Variants of an antibody Fv against TsaE

The target was the tRNA threonylcarbamoyladenosine biosynthesis protein TsaE from Zoogloea.

Target sequence: MHLLDESATLSIGERLAKALPDRLTIHLIGDLGAGKTTLCRGLLRGLGYLGKVKSPTYTLVEPYKDSRIVVYHFDFYRFTDANEFLEAGLDEYFEGSGIRLVEWPERAQPFLPEADLEIRLQIDSGGGRTLTLLPLSPEGRKCLQNLDSS

Starting Fv, with VH and VL each numbered sequentially: VH: EVQLVQSGAEVKKPGASVKVSCKASGYTSTLGHIHWVRQAPGQGLEWIGGIWTNTRGTKYRQKFQGRVTMTADTSTSTVYMELSSLRSEDTAVYYCARTIFSPGPSFLRQRMAVWGQGTLVTVSS VL: DVQVTQSPSSLSASVGDRVTITCRSSQSILNRFGRTYLSWYLHKPGKAPQLLIYEVSNRDSGVPDRFSGSGSGTDFTLTISSLQPEDFATYYCMQDLSLIYTFGQGTKVEIK

Predicted complex (target, then binder):
């Protein structure tokens, strides 16, 4: 789908929040500045979080427990070695309920758990964004069906 | 409950290869990270290597690099360790072990808590 | 690779004794994320190794509270506060700094 501006990216995030089950892993793919964190902000707003949302490039993970569903926001941009995922103990956040939003998932392979949903954001030559959603599990497919019917 | 069940004892001649299997039972999730550890007679525990079964990634102790291969068949929940160019000092009980995750203060803790029963490999001339 | 050395190599003790086993690494095993992956195992003849303590001081599920772990940096300790007849075994520490695992040489505990 085509997203005209930042407001459109926020809006898709908010719609996605309404479609979420109690457990889902989302991989966010796109270049720096493509809108991954803006999408995360929209999603967190849709779950009732009203605070500031920044990508946790230095802290690696930011938990959000004040929202309707617990969300863990990851950013692996600064990883130089995928072993850092296990060395930091980050694999533990992928057990149990809650939503995992993973920016730069390729930097944590091969140790990163499989996604239920992959979201790609590409910067268009005209200044907008192209968003692509790829469901990768039964839970991801159900989430996408709920998003389409809303 | 997760259990690891290993293949039976093997007797091999020097220069041969052995392939030991480790099958997970009692669960339907991925195998996760499987380690191989051995104990030769009169010796301590020795880590050989590990495999991340969902990515085919492996890490081997330097001493075994070039002689050991670890593989996984996720459709049967089985990992394999193959050790080639066997020598008498490779006589040992070989264990597989699985990493388990549990709650921690900020991050889940990793622990090598589930072990197979062991497989005796005897290398004799 | 990081080496770990246990002390003593063996000991004899009576039921009820306090037993202390040390593990020393060749370098600090505090990783860049502030975590220390040092664990302790019990191994009896004919059985698989059993995890006792993980991440320095956490008891695995079902491990009696007479077992405790402590330490930091390069120096680590397993303590058995009151030795029981079933505690006859060889004890191993294991370290993981960079996903390359190293066991200590073991400490054999014999009950008098």
């Amino acid at each position: 789908m085509h997203l005209l501006d930042e407001s459109a990216t926020l809006s898709i995030g908010e719609r996605l929040a309404k479609a979420l089950p109690d457990r889902l892993t989302i991989h966010l793919i796109g270049d720096l500045g493509a809108g991954k964190t803006t999408l995360c902000r929209g999603l967190l707003r849709g779950l009732g979080y009203l605070g500031k949302v920044k990508s946790p490039t230095y802290t690696l993970v930011e938990p959000y427990k004040d929202s309707r569903i617990v969300v863990y926001h990851f950013d692996f941009y600064r990883f130089t070695d995928a072993n850092e995922f296990l060395e930091a103990g980050l694999d533990e956040y992928f057990e149990g309920s809650g939503i995992r939003l993973v920016e730069w998932p390729e930097r944590a392979q091969p140790f990163l758990p499989e996604a239920d949903l992959e979201i790609r954001l590409q910067i268009d030559s005209g200044g907008g964004r192209t968003l692509t959603l790829l469901p990768l599990s039964p839970e991801g497919r159900k989430c996408l069906q709920n998003l389409d019917s809303s | 409950e997760v259990q690891l069940v290993q293949s039976g004892a093997e007797v091999k001649k020097p220069g041969a290869s052995v392939k030991v299997s480790c099958k997970a039972s009692g669960y339907t999730s991925t195998l996760g990270h499987i380690h191989w550890v051995r104990q030769a007679p009169g010796q301590g525990l020795e880590w050989i290597g590990g495999i991340w079964t969902n990515t085919r990634g492996t890490k081997y102790r330097q001493k075994f690099q070039g002689r050991v291969t670890m593989t996984a068949d996720t459709s049967t929940s089985t990992v394999y360790m193959e050790l080639s160019s066997l020598r008498s000092e490779d006589t040992a009980v070989y264990y597989c072990a699985r990493t388990i995750f549990s709650p921690g203060p900020s991050f889940l803790r990793q622990r090598m808590a589930v072990w197979g029963q062991g497989t005796l490999v005897t290398v004799s001339s | 690779d990081v080496q770990v050395t246990q002390s003593p190599s063996s000991l004899s003790a009576s039921v009820g004794d306090r037993v202390t086993i040390t593990c020393r690494s060749s370098q600090s095993i505090l990783n860049r994320f502030g975590r220390t992956y040092l664990s302790w195992y019990l191994h009896k003849p004919g059985k698989a190794p059993q995890l006792l303590i993980y991440e320095v001081s956490n008891r695995d599920s079902g491990v009696p509270d007479r077992f405790s772990g402590s330490g930091s940096g390069t120096d680590f300790t397993l303590t058995i506060s009151s030795l029981q007849p079933e505690d006859f075994a060889t004890y191993y520490c294991m370290q993981d700094l960079s996903l390359i695992y190293t066991f200590g040489q073991g400490t054999k505990v014999e009950i008098k």

Every structure and outcome described here was predicted, and none rested on a binding measurement.

Variant 1. Changing VL leucine 99 to serine, in CDR-L3, was predicted to be harmful. Neither the starting design nor the variant could be placed on the target with confidence, so no contacts were available to explain the result. The change exchanged a branched hydrophobic side chain for a small polar one, and the starting design remained the parent.

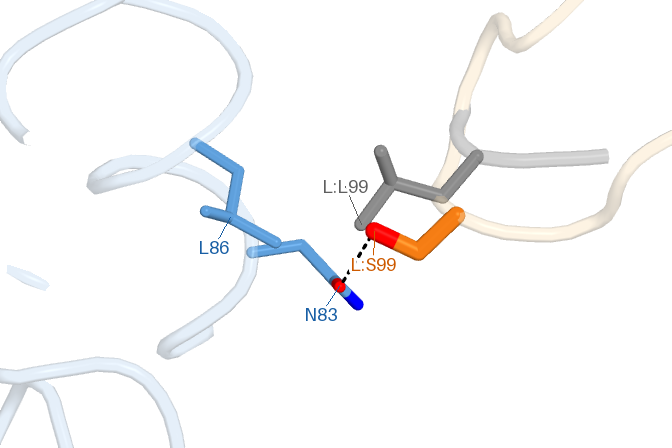
VL leucine 99 to serine, with the old side chain in gray, the new one in orange and target Asn83 and Leu86 in blue. Here and below, any dashes link polar atoms that lie close in one sampled model; the description keeps to bonds found in a majority of the models.

Variant 2. VL leucine 97 to methionine, also in CDR-L3, was favored by the calculation and became the new parent. The Fv now took up a definable position on the target, yet Met97 itself made no consistent contact with it. The benefit was probably indirect: a flexible, unbranched side chain may have let the loop settle more comfortably.

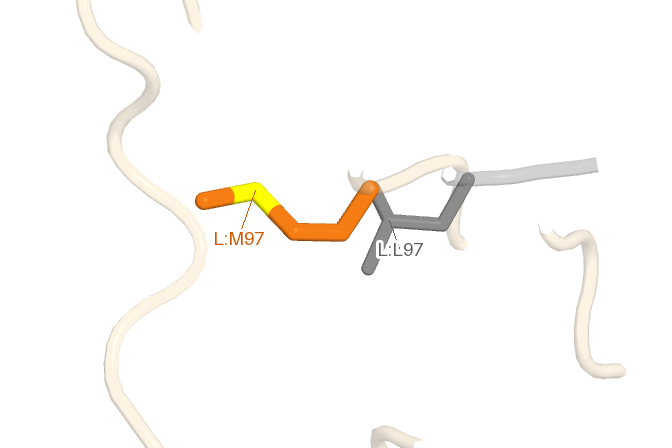
VL leucine 97 to methionine, with no target residue near enough to be drawn.

Variant 3. The change of VL leucine 99 to asparagine was computed to be strongly unfavorable. In the parent, Leu99 lay against Leu86 and Glu87 in a target helix, whereas the variant had no reliable placement. Asparagine is close to leucine in size, so this result and the earlier one with serine suggested a need for nonpolar surface here. Leucine stayed.

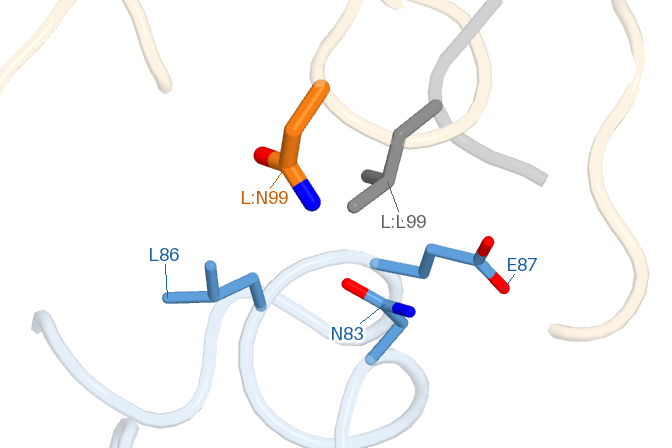
VL leucine 99 to asparagine, shown with target Asn83, Leu86 and Glu87.

Variant 4. In CDR-H3, changing VH phenylalanine 101 to methionine was expected to hurt. The parent's ring rested on target Gly89 and Glu92, and without it the binding mode became uncertain. Glycine leaves its backbone exposed to a flat ring, a fit that methionine, although hydrophobic, may have been unable to reproduce. The change was dropped.

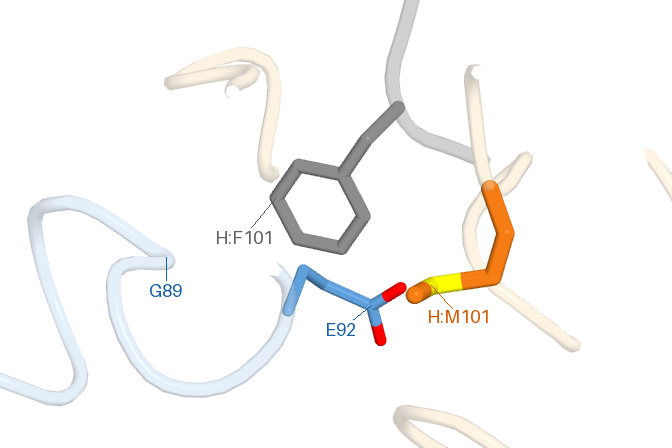
VH phenylalanine 101 to methionine, with the variant laid onto the parent's pose beside target Gly89 and Glu92.

Variant 5. The calculation disfavored VH phenylalanine 101 to proline, and the parent stood. The packing against target Gly89 and Glu92 gave way to a complex that could not be modelled with confidence. Proline both removes the aromatic surface and restricts the backbone, and either effect could have disturbed CDR-H3.

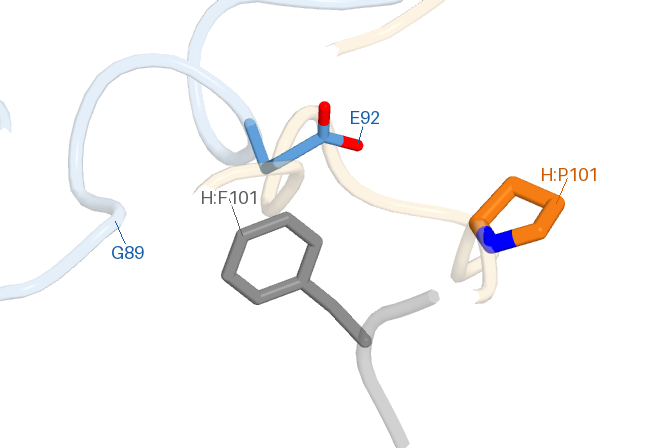
VH phenylalanine 101 to proline, superimposed on the parent's pose with target Gly89 and Glu92.

Variant 6. VH phenylalanine 101 to lysine was predicted to be harmful and was not kept. A lysine could in principle have paired with target Glu92, which the ring had touched, but no dependable pose emerged. A complementary charge was apparently no substitute for the ring's packing.

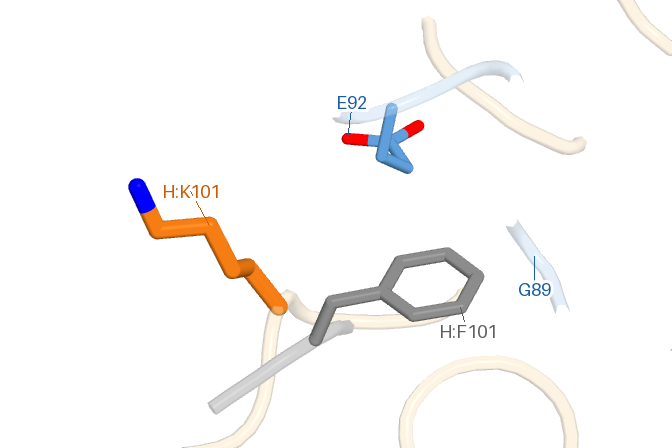
VH phenylalanine 101 to lysine, overlaid on the parent's pose with target Gly89 and Glu92.

Variant 7. Changing VH glycine 57 to phenylalanine, in CDR-H2, was computed to be favorable. Glycine had only grazed target Phe111, while the new ring packed against both Phe111 and Leu86, plausibly covering a hydrophobic patch that had been left open. Elsewhere, VH Asn54 gained a hydrogen bond to target Asp91, VL Arg32 gained one to the backbone of target Arg78, and VL Phe33 exchanged its contact with target Glu87 for one with Phe79. These adjustments may have contributed, and the variant became the parent.

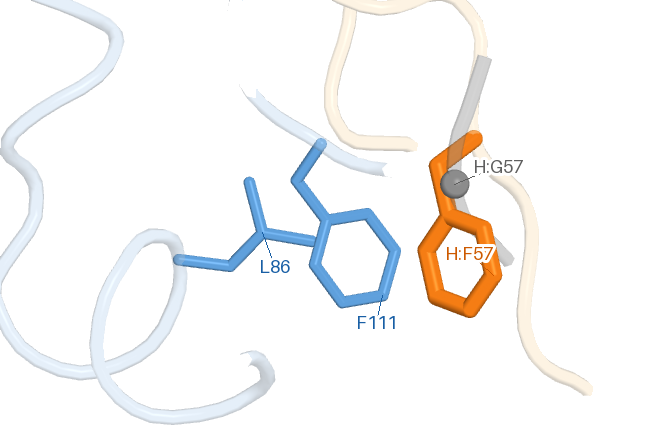
VH glycine 57 to phenylalanine, shown with target Leu86 and Phe111.

Variant 8. VH histidine 33 to leucine, in CDR-H1, was disfavored by the calculation. Histidine had both packed against target Asp91 and hydrogen bonded to it; leucine, which has no polar group to offer a carboxylate, found no lasting partner. The pose shifted, with VH Trp52 bonding to Asp91 in place of VH Asn54 and VH Phe101 touching target Glu95 in place of VH Thr30. VH Leu108 left target Tyr93 and made a backbone hydrogen bond to Glu92. The new contacts apparently did not compensate, and His33 was retained.

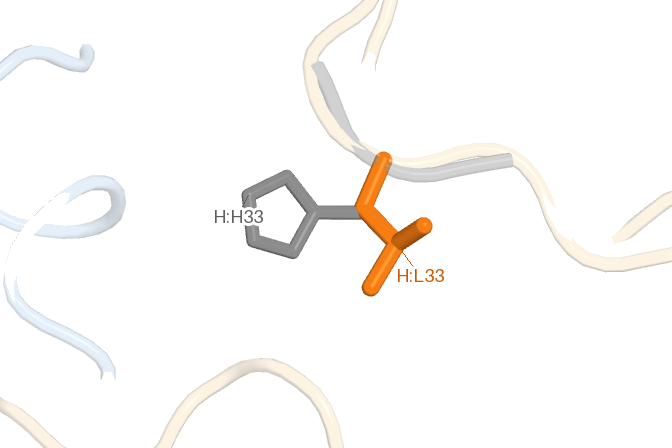
VH histidine 33 to leucine, with the parent laid onto the new pose and no target residue close enough to be drawn.

Variant 9. In CDR-H2, VH asparagine 54 to arginine was predicted to be helpful. Asparagine had hydrogen bonded to target Asp91 and lain against Asp91 and Glu95. Arginine packed against Asp91 and Glu92 and formed salt bridges with all three acids. Its length and positive charge seemed well suited to this cluster, outweighing the loss of the contact between VH Thr30 and target Glu95. Arg54 was carried forward.

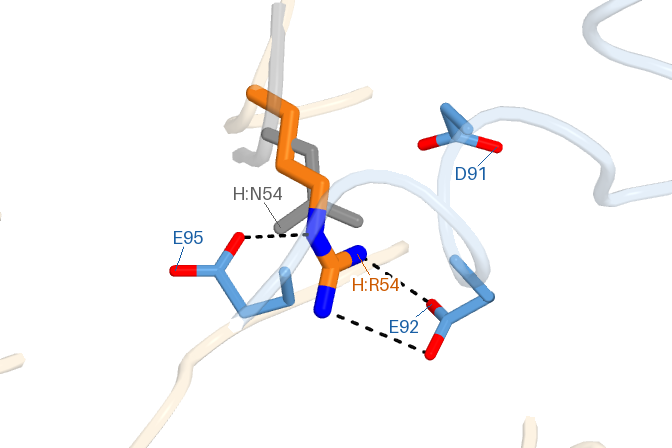
VH asparagine 54 to arginine, shown with target Asp91, Glu92 and Glu95.

Variant 10. Changing VH arginine 54 to serine was expected to hurt. Serine managed a hydrogen bond to target Asp91 but gave up the salt bridges to Asp91, Glu92 and Glu95. Both neutral polar residues tried here thus fell short of arginine, which pointed to charge and reach as the useful properties. The parent kept its arginine.

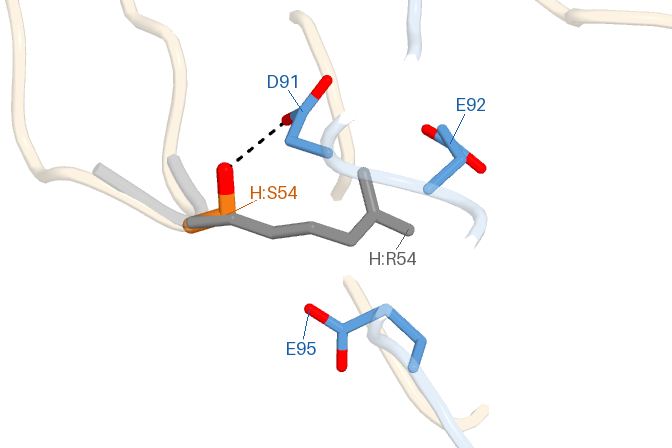
VH arginine 54 to serine, alongside target Asp91, Glu92 and Glu95.

Variant 11. The calculation favored VL serine 98 to aspartate, in CDR-L3, making this variant the parent. Both residues hydrogen bonded to target Glu87 through their backbone, so the local contact did not explain the gain. The differences lay mainly in CDR-H3: VH Ser106 now touched target Thr59, VH Phe107 packed against target Tyr93, and the backbone of VH Leu108 hydrogen bonded to that tyrosine. VH Arg54 lost its packing against target Glu92 while keeping the salt bridge. Aspartate may have acted by subtly altering how the Fv was seated.

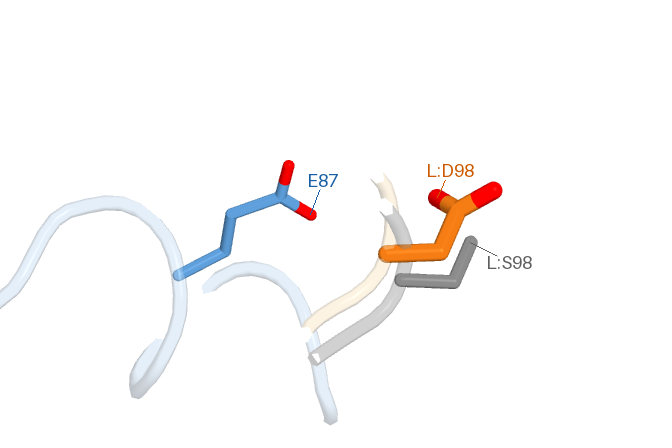
VL serine 98 to aspartate, shown with target Glu87.

Variant 12. VH serine 106 to tyrosine, in CDR-H3, was predicted to be very harmful. Tyrosine touched target Thr59 just as serine had, but target Tyr93 lost both the packing of VH Phe107 and the backbone hydrogen bond from VH Leu108. The bulky ring probably displaced the neighboring stretch of the loop, and the change was discarded.

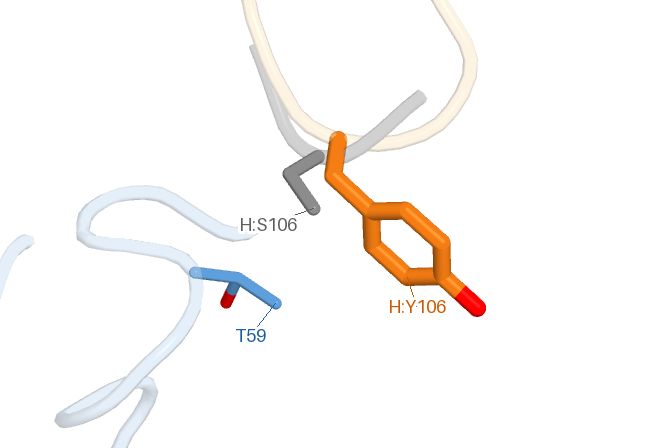
VH serine 106 to tyrosine, shown with target Thr59.

Variant 13. Changing VH serine 106 to isoleucine was computed to be unfavorable. The contact with target Thr59 survived, but VH Phe107 left target Ala88 and Tyr93 for Thr59, and VH Leu108 lost its hydrogen bond to Tyr93. VL Asp98 also came close to the like charge of target Asp81. Since both larger residues disrupted the same part of the loop, position 106 appeared to need a small side chain, and serine stayed.

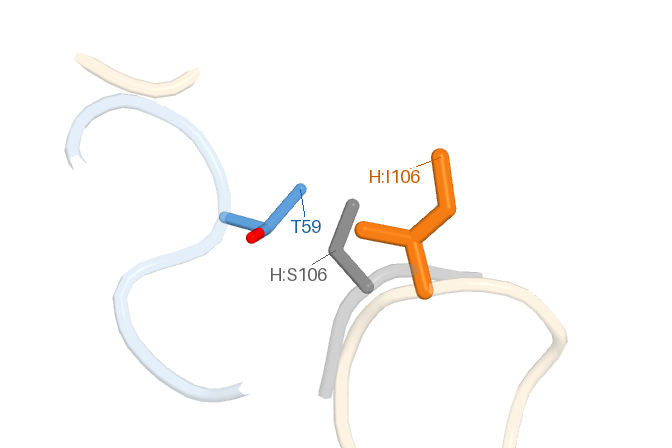
VH serine 106 to isoleucine, beside target Thr59.

Variant 14. VH phenylalanine 101 to histidine was strongly disfavored by the calculation. Where the parent had packed against target Gly89 and Glu92, the variant yielded no trustworthy pose. Histidine is flat and aromatic but smaller and more polar, so ring shape alone seemed insufficient. Phenylalanine was kept, being the only residue tried here that combined a flat face with a hydrophobic character.

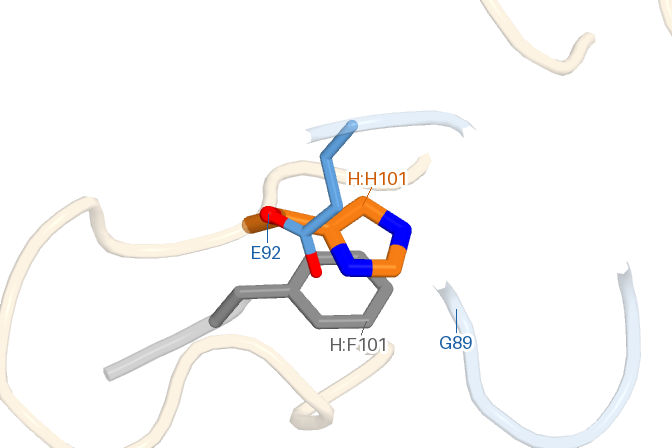
VH phenylalanine 101 to histidine, shown with target Gly89 and Glu92.

Variant 15. The change of VL methionine 97 to isoleucine was expected to hurt badly and was not adopted. Either residue made only glancing contact with target Glu87. Farther away, VH Phe107 and Leu108 lost their respective packing and hydrogen bond with target Tyr93, VL Phe33 lost target Ala88, and VL Asp98 approached target Asp81. With leucine and isoleucine both behind methionine, branching at this position may have interfered with the arrangement of the binding loops.

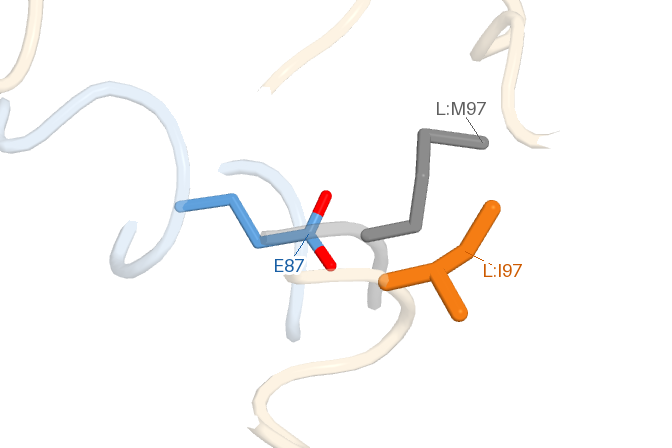
VL methionine 97 to isoleucine, shown with target Glu87.

Variant 16. VH tryptophan 52 to tyrosine, in CDR-H2, was predicted to be harmless, leaving the design about level with the parent. Both rings packed against target Leu86, suggesting that either aromatic residue could serve. The contacts of VH Phe107 with target Tyr93 and of VL Phe33 with target Ala88 disappeared at no evident cost, while the VH Leu108 hydrogen bond remained. With no clear gain, tryptophan was retained.

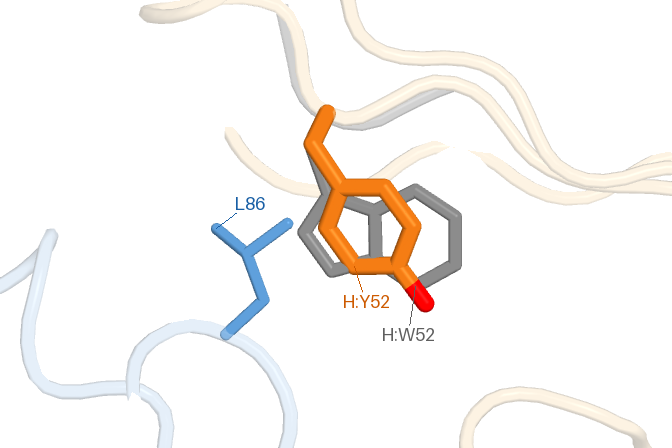
VH tryptophan 52 to tyrosine, shown with target Leu86.

The best design overall was variant 11, which combined VL leucine 97 to methionine, VH glycine 57 to phenylalanine, VH asparagine 54 to arginine and VL serine 98 to aspartate. It was computed to be far more favorable than the start, and its interface was predicted with confidence.

Final Fv: VH: EVQLVQSGAEVKKPGASVKVSCKASGYTSTLGHIHWVRQAPGQGLEWIGGIWTRTRFTKYRQKFQGRVTMTADTSTSTVYMELSSLRSEDTAVYYCARTIFSPGPSFLRQRMAVWGQGTLVTVSS VL: DVQVTQSPSSLSASVGDRVTITCRSSQSILNRFGRTYLSWYLHKPGKAPQLLIYEVSNRDSGVPDRFSGSGSGTDFTLTISSLQPEDFATYYCMQDMDLIYTFGQGTKVEIK

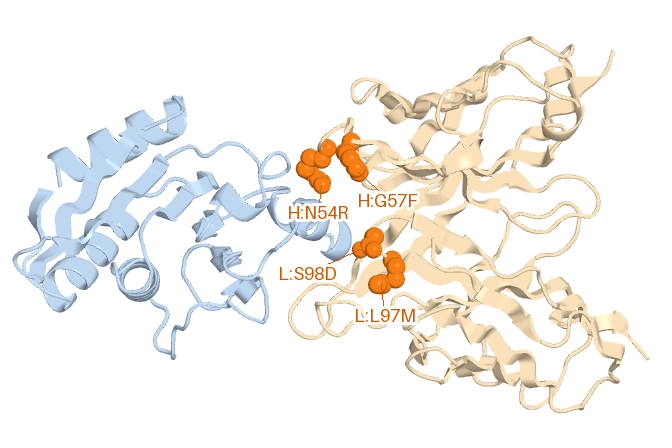
The whole final complex, with the target in pale blue, the binder in pale orange and the side chains that differ from the start as orange spheres.

Against this target, the predictions favored positive charge and hydrogen bonding opposite the acidic group of Asp91, Glu92 and Glu95, supplied by VH Arg54 and His33. They favored hydrophobic cover for target Leu86 and Phe111, with VH Phe57 spanning both, and VL Leu99 and either tryptophan or tyrosine at VH 52 meeting Leu86. Over target Gly89 and Glu92, they preferred VH Phe101 to every replacement tried.

The calculation also favored a small residue at VH 106, along with VL Met97 and Asp98, apparently because these held CDR-H3 against target Tyr93. Every posed variant that lost the backbone hydrogen bond from VH Leu108 to Tyr93 fared worse, although none isolated its effect. In the final model, VH Gln110 and VL Tyr37 bonded to the backbone of target Glu87, VL Arg32 formed a salt bridge with target Glu84, and VL Asp96 sat near the like charge of Glu87, but these binder positions were never varied.

The predictions argued against polar residues at VL 99, branched ones at VL 97, bulky ones at VH 106, short neutral ones at VH 54 and leucine at VH 33, and against giving up the phenyl ring at VH 101.